The target is a thioesterase from Actinomycetota, possibly a single domain of it, with the sequence: MSGQVRTTIGVRWADLDALGHVNNATFLTYLEEARDAFMRQTLGDVFLDMVIVRIEIDYRAEIPAGTSNVEVTCALESIGTSSIRTREQILLPDGTVAAEAMTVAVVRDREARTSRPWTDDERSALGSIDT

The starting minibinder is: MDYEVIDAYISPSLTNDKVYVAEVEAKLDGEFYFAAIDIPKDGDPKDAKNLSVVDLGEGFSSYNVSEEVRQKFRELLVEFAEQ

In silico complex, binder last:
Amino acid sequence: MSGQVRTTIGVRWADLDALGHVNNATFLTYLEEARDAFMRQTLGDVFLDMVIVRIEIDYRAEIPAGTSNVEVTCALESIGTSSIRTREQILLPDGTVAAEAMTVAVVRDREARTSRPWTDDERSALGSIDT
Amino acid sequence: MDYEVIDAYISPSLTNDKVYVAEVEAKLDGEFYFAAIDIPKDGDPKDAKNLSVVDLGEGFSSYNVSEEVRQKFRELLVEFAEQ
């Protein structure tokens, strides 16, 4: 059973476009907040060494004006030597999926300025996340 | 070029059910890269599209990757997908 983090994110007035819906670019900000929460909860400050190298996203529904909050989920899909894939969703209060994404992130050694393998402890922490 | 494959994966594409995503992390001439390409599910892997190559070292950018390096990663990803 893959682990999942679920984060409630408030929709701010500044997030809305002229048509009264959340701007599509802001969907990526919501996803990032949940991903960062997942990484920080799992790996602590290591998330500061992560770099996103690929995102796939489908926009499935608008987030209309008047929406107070969305739920954003981040679940581990797979773990590589130096990378992770996460499946992520933005959910409206009624459970409608507003967006779905698949993200690949790579961990770096900032001093060596290269990717690096996960440590055994990090890999165990990533693999132990269950609901 | 002198290279070492660190990881290679085939993953389903979230946004296009007609392709797989082939991905690799590799060291090439002392530099680490991540690369990905869309491989058609039905058809010739040589028709793969949307190659991305990211230098994981200084600069951390797809824009500083030479065409020679990009071509090497295309070949590697297509060969991996043909297995």

Nothing here is measured: the structures are computed, and each mutation's effect is inferred from the predicted interface.

What is the predicted net effect on binding when the starting binder is altered to give the Y9I mutant? No net effect. Y9, on the binder's first strand, lies against target G80, whereas isoleucine only grazes target S78. Binder L56 also leaves target S115. The aromatic ring seems dispensable in this setting, and the starting design remains the running best.

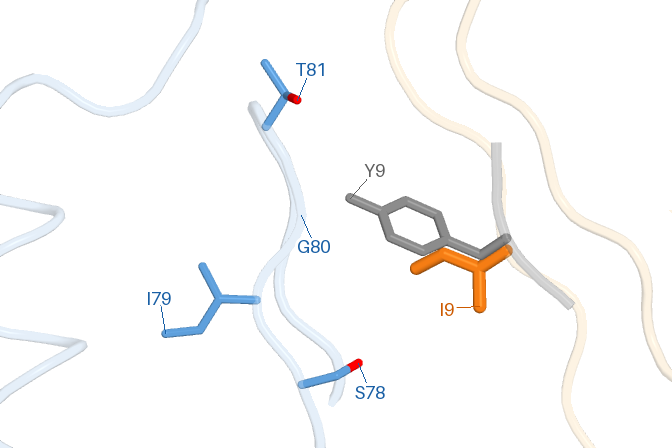
Y9I near target S78, G80 and T81, with the old side chain gray, the new one orange and target residues blue, as in all the close-ups. The close-ups each come from a single predicted structure, whose polar contacts are dashed; the text counts only contacts that most of the models share.

Which verdict describes the predicted binding consequence of F32P? Improvement. On the binder's third strand, proline keeps the contact that phenylalanine makes with target T114. Elsewhere, binder E23 gains a salt bridge to target R54, and binder V54 meets target V53. The compact, rigid ring may let the neighboring strands sit closer to the target. F32P is carried forward.

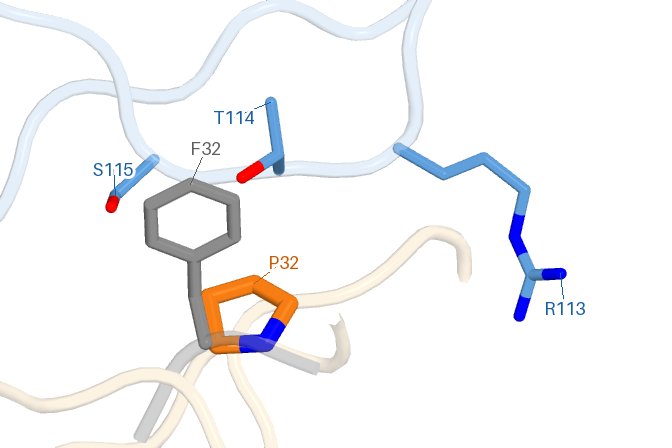
F32P with target R113, T114 and S115.

Does the mutant with E25S and G59N show enhanced predicted affinity over the running best? No, diminished. E25, on the binder's second strand, hydrogen-bonds to target S82 and S115, while the shorter serine merely brushes S82. Binder loop position 59 makes no lasting contact as either residue, and binder E23 loses its bridge to target R54. Lost reach at position 25 is a plausible cause, though this pair cannot isolate it.

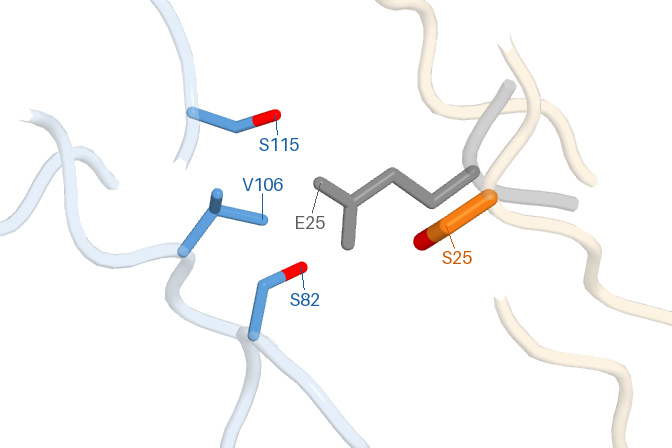
E25S with target S82, V106 and S115.

What net effect is expected from E25N alone? A net loss in binding. Asparagine keeps the hydrogen bond to target S82 but not the one to S115. Binder Y9 gains a hydrogen bond to target S83, while binder E23 again lets go of target R54. Glutamate's length and charge appear better suited to spanning the serine hydroxyls, so E25 stays.

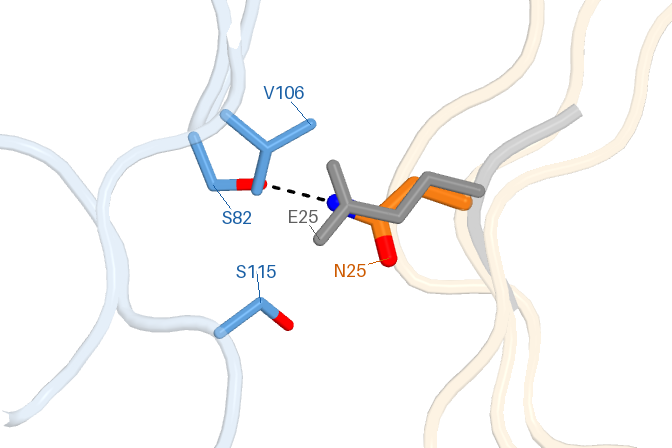
E25N with target S82, V106 and S115.

What is the modelled consequence of P32L? Decline. The binder's proline rests on target T114, but leucine settles against S115 instead. Since proline outperforms both leucine and phenylalanine, its small size or constrained backbone probably matters more than hydrophobic bulk. Proline is retained.

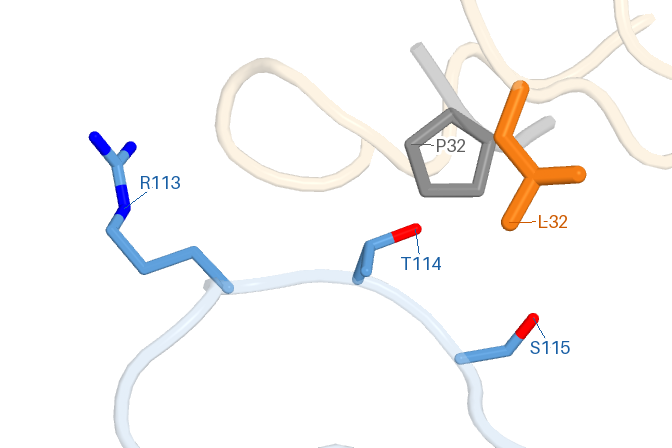
P32L with target R113, T114 and S115.

Is the E58K mutant predicted to bind more tightly than the running best? No, comparably. Binder E58 sits in a loop against target R113, and lysine only skims R108 and R113. The backbone of binder G57 gains a hydrogen bond to R113, while the bridge from binder E23 to target R54 disappears. A positive charge beside arginines might seem costly, but the new backbone bond may compensate. The mutation is not kept.

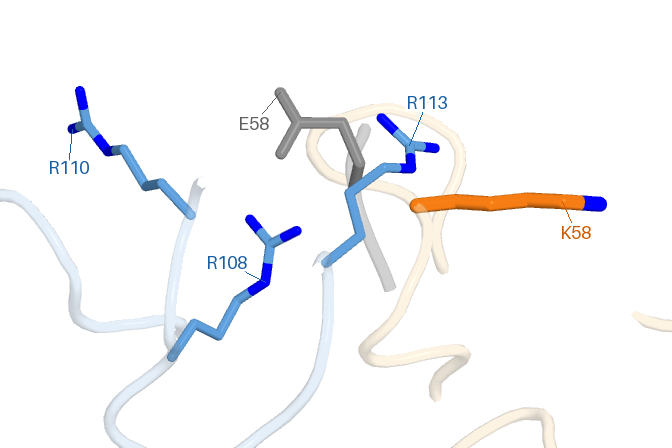
E58K with target R108, R110 and R113.

What is the computed net effect of combining E58D and F73M? No net effect. Aspartate keeps the negative charge at binder position 58 but, being shorter, hardly reaches target R113. Position 73, in the binder's helix, has no persistent target contact before or after. Close side-chain contact with R113 looks optional, and the running best is unchanged.

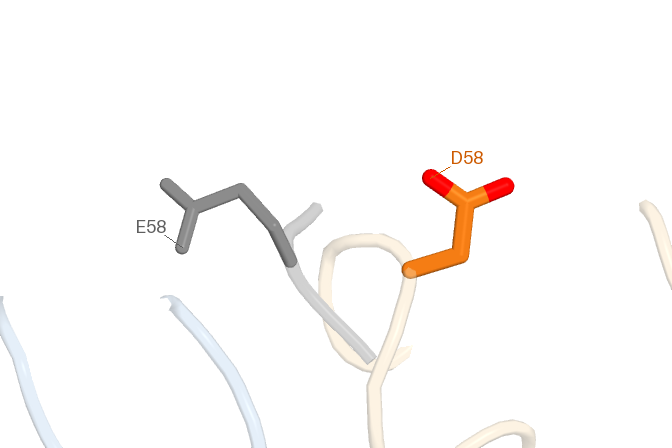
E58D, with the old binder laid onto the new pose and no target residue close enough to be drawn.

What verdict sums up the prediction for E23Q with G57P? Decline. E23, on the binder's second strand, forms salt bridges with target R54 and R85, whereas neutral glutamine only grazes them and V104. In the binder's loop, proline lies against target R113, which glycine just brushes. Binder D7 also loses a hydrogen bond to target T81. Removing an acid from between arginines is a likely cost, but the stiffer loop could contribute too. Neither mutation is kept.

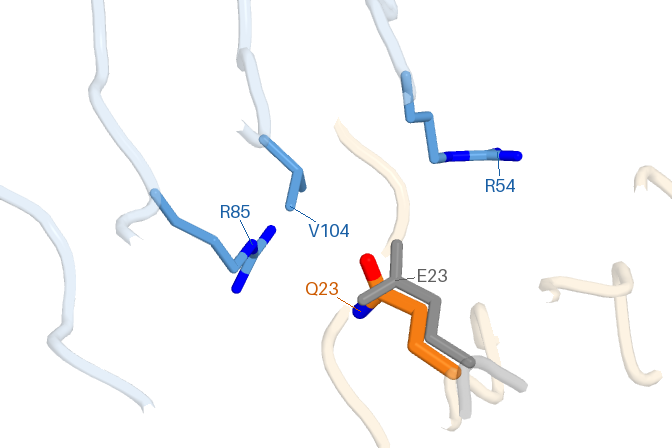
E23Q with target R54, R85 and V104.

Does V54A enhance the expected affinity over the running best? No, it diminishes it. On the binder's fourth strand, both valine and alanine touch target V53. Binder S52 gains a hydrogen bond to target R54 as binder E23 loses its bridge there. Valine buries more nonpolar surface and favors strand conformations more than alanine does, and either property could explain its advantage. It stays.

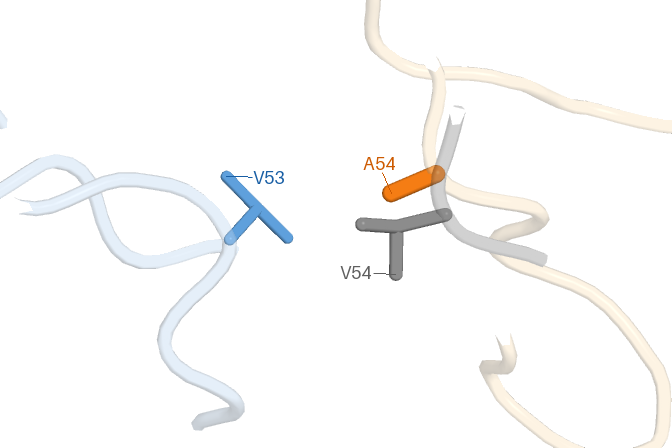
V54A with target V53.

What net effect is predicted when E58D is made by itself? No net effect. Where the binder's glutamate lies against target R113, aspartate instead forms a hydrogen bond with it, backbone to backbone. With glutamate, aspartate and lysine all faring alike, this position appears tolerant of both length and charge. E58 remains.

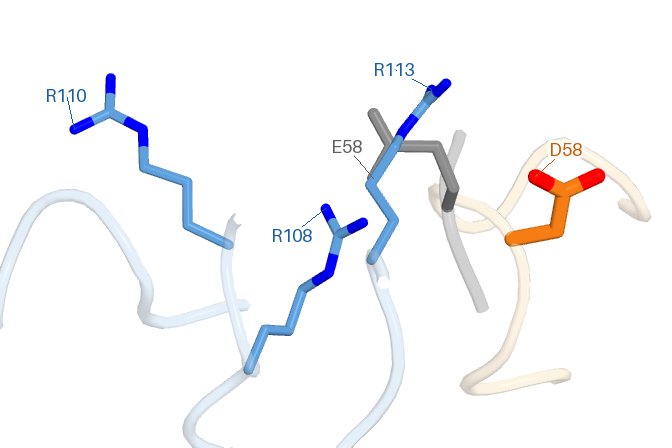
E58D with target R108, R110 and R113.

What binding consequence is computed for E23D with F60W? None. Aspartate at binder position 23 keeps the salt bridge to target R85 but not to R54. In the binder's loop, tryptophan extends phenylalanine's contact with target V51 to V106 and R108. Meanwhile binder V54 leaves target V53, and binder L56 leaves V106. The larger ring may simply trade some contacts for others, and the pair is set aside.

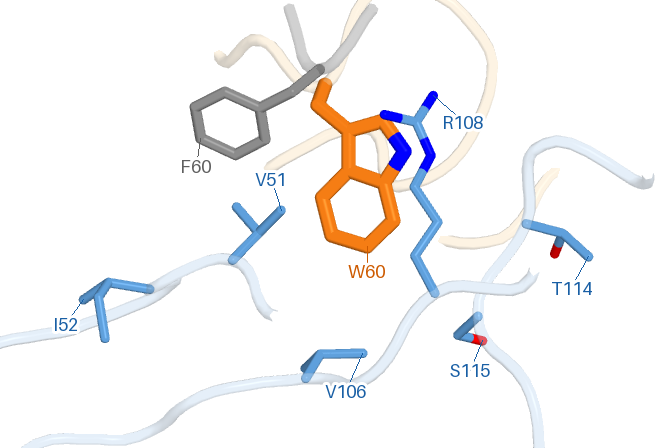
F60W with target V51, V106, R108 and nearby residues.

Does the T15D mutant show enhanced modelled affinity over the running best? No, diminished. T15, in a binder loop, nestles against target E56 and I57. Aspartate contacts target D58 instead, although binder L14 picks up target I57. A carboxylate placed beside the acidic E56 and D58 is probably repelled, so threonine stays.

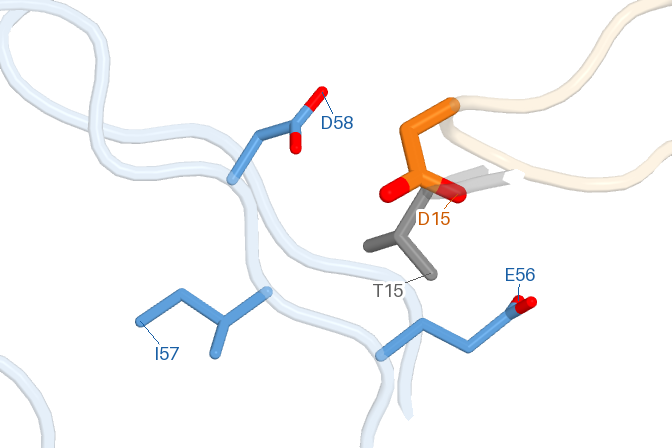
T15D with target E56, I57 and D58.

What is the predicted net effect of F34Y together with G57I? A net gain in binding. On the binder's third strand, tyrosine preserves phenylalanine's contacts with target V53 and V104 and adds R54, a polar neighbor that could suit its hydroxyl. Isoleucine in the binder's loop lightly touches target R113 and T114, where glycine brushes R108 and R113. Binder F60 gains target V106. Binder E23 loses its bridge to target R54, so that bridge is evidently not required. Both mutations are carried forward, with their separate contributions unknown.

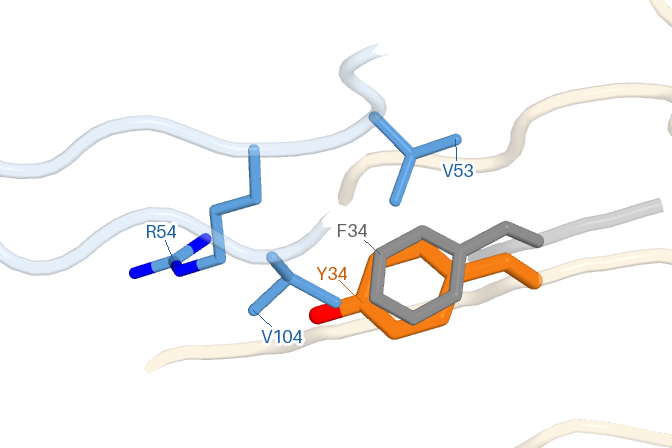
F34Y with target V53, R54 and V104.

How, in brief, is binding expected to respond to D7E with L14G? With a steep decline. Binder L14 reaches from its loop onto target E56, E100, A101 and M102, and glycine retains only the backbone hydrogen bond to E56. On the binder's first strand, glutamate keeps aspartate's hydrogen bond to the side chain of target T81 but loses the one to its backbone. The binder shifts: its I57 gains target R113, but its I6, L56 and F60 leave target T81, S115 and V51, respectively. Losing leucine's broad footprint is the likeliest cause, though D7E may share the blame. Both are discarded.

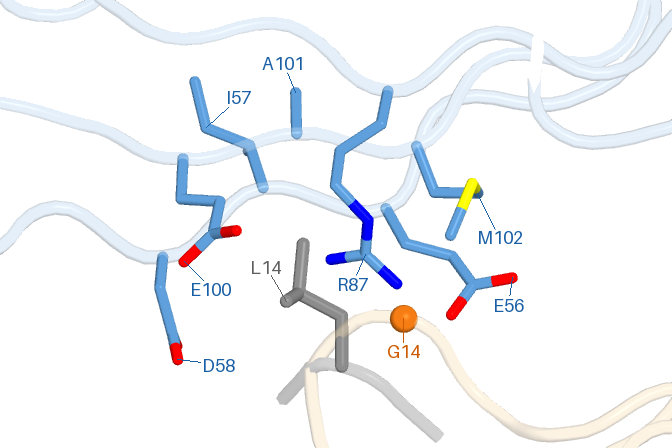
L14G with target E56, E100, A101, M102 and their neighbors.

Is predicted affinity enhanced over the running best in the S11R mutant? Yes, enhanced. Serine, on the binder's first strand, scarcely reaches target R85. Arginine forms a salt bridge with target E56, despite coming close to the like charges of R54 and R85. Farther off, the backbone of binder L56 hydrogen-bonds to target R108, and binder I57 settles onto R113 and T114. Binder I6, S13 and L56 give up contacts with target T81, E56 and S115, respectively. The new bridge and reseated loop seem to outweigh the repulsion and the losses, and S11R is carried forward.

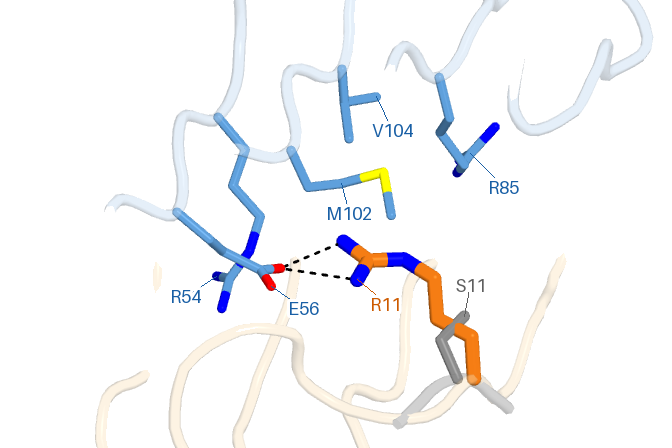
S11R with target R54, E56, R85, M102 and V104.

What net effect is modelled for Y9I combined with V24M? A net gain in binding. Binder Y9 now lies against target R85, and isoleucine does the same. Position 24, on the binder's second strand, makes no regular target contact as valine or methionine. The contacts do not explain the gain. Y9I alone makes no difference in the starting design, so the benefit could come from V24M, the altered surroundings or the combination. Both mutations are kept.

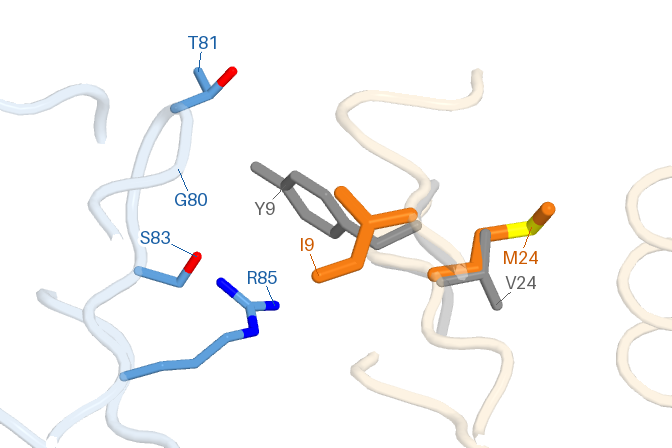
Y9I and V24M, with target G80, T81, S83 and R85.

Which word captures the predicted consequence of T15K with Y34F? Decline. Binder T15 now contacts target E56, I57 and D58, all of which lysine only skims despite a charge complementary to the acids. Phenylalanine at binder position 34 holds target V53 and V104 but loses R54, as does binder V21. Binder S13 regains its hydrogen bond to target E56, and binder E23 its bridge to R54. A snug fit may matter more here than charge pairing, but either mutation could be responsible. Neither is kept.

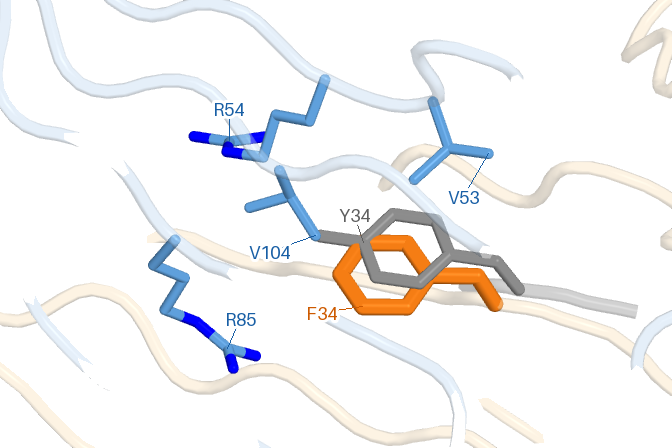
Y34F with target V53, R54, R85 and V104.

Does the mutant with D7H and F60T show enhanced computed affinity over the running best? No, diminished. Binder D7 hydrogen-bonds to the backbone and side chain of target T81, while histidine merely rests against G80. Binder position 60 has no consistent contact in this setting with either residue, yet nearby L56 loses its backbone bond to target R108 and E58 its salt bridge to R113. Aspartate's small carboxylate probably suits the target's loop better, and F60 may also support the binder's own loop. The running best stands.

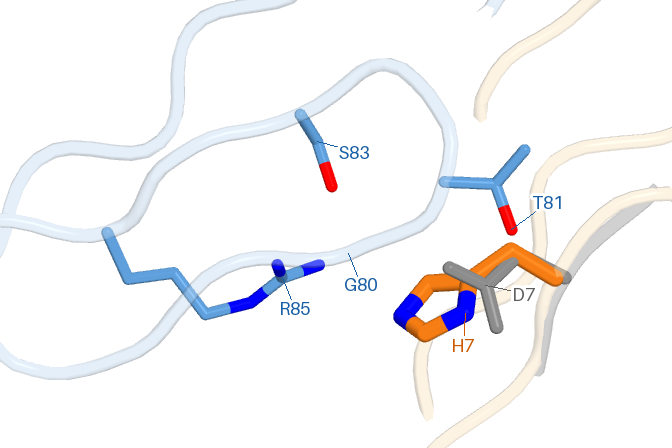
D7H with target G80, T81, S83 and R85.

The best design overall carries Y9I, S11R, V24M, F32P, F34Y and G57I. Its modelled interface is confident, and it is predicted to bind far better than the starting design.

Its sequence is: MDYEVIDAIIRPSLTNDKVYVAEMEAKLDGEPYYAAIDIPKDGDPKDAKNLSVVDLIEGFSSYNVSEEVRQKFRELLVEFAEQ

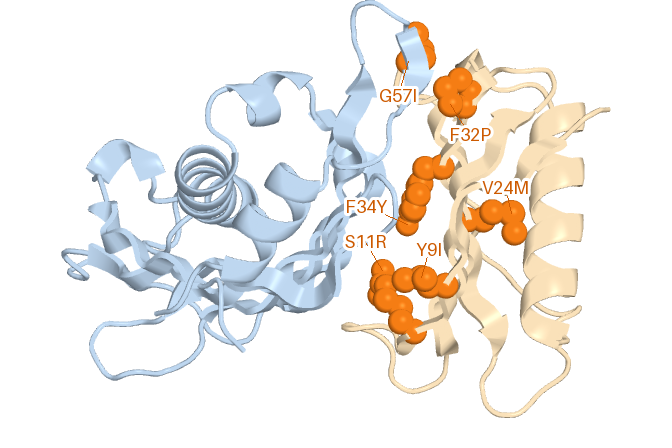
The final complex, with the target pale blue, the binder pale orange and side chains that differ from the start as orange spheres.

The predictions favor a binder that lays its strands across the target's strands and grips the adjoining loop. Single mutations support arginine at binder position 11 to pair with target E56, threonine at 15 beside target E56 to D58, glutamate at 25 to span target S82 and S115, proline at 32 against target T114, and valine at 54 against target V53.

Paired mutations suggest, less firmly, aspartate at binder position 7 for target T81, leucine at 14 over target E100 to M102, and an acid at 23 for target R85. They also point to tyrosine at 34 across target V53, R54 and V104, and isoleucine at 57 near target R113 and T114. Binder position 58 appears tolerant, and 9 accepts tyrosine or isoleucine.

The changes to avoid, according to the predictions, are shortening the side chains at binder positions 25 and 54, putting a bulky residue at 32, placing an acid at 15 and, probably, stripping the side chain from 14 or replacing the aspartate at 7.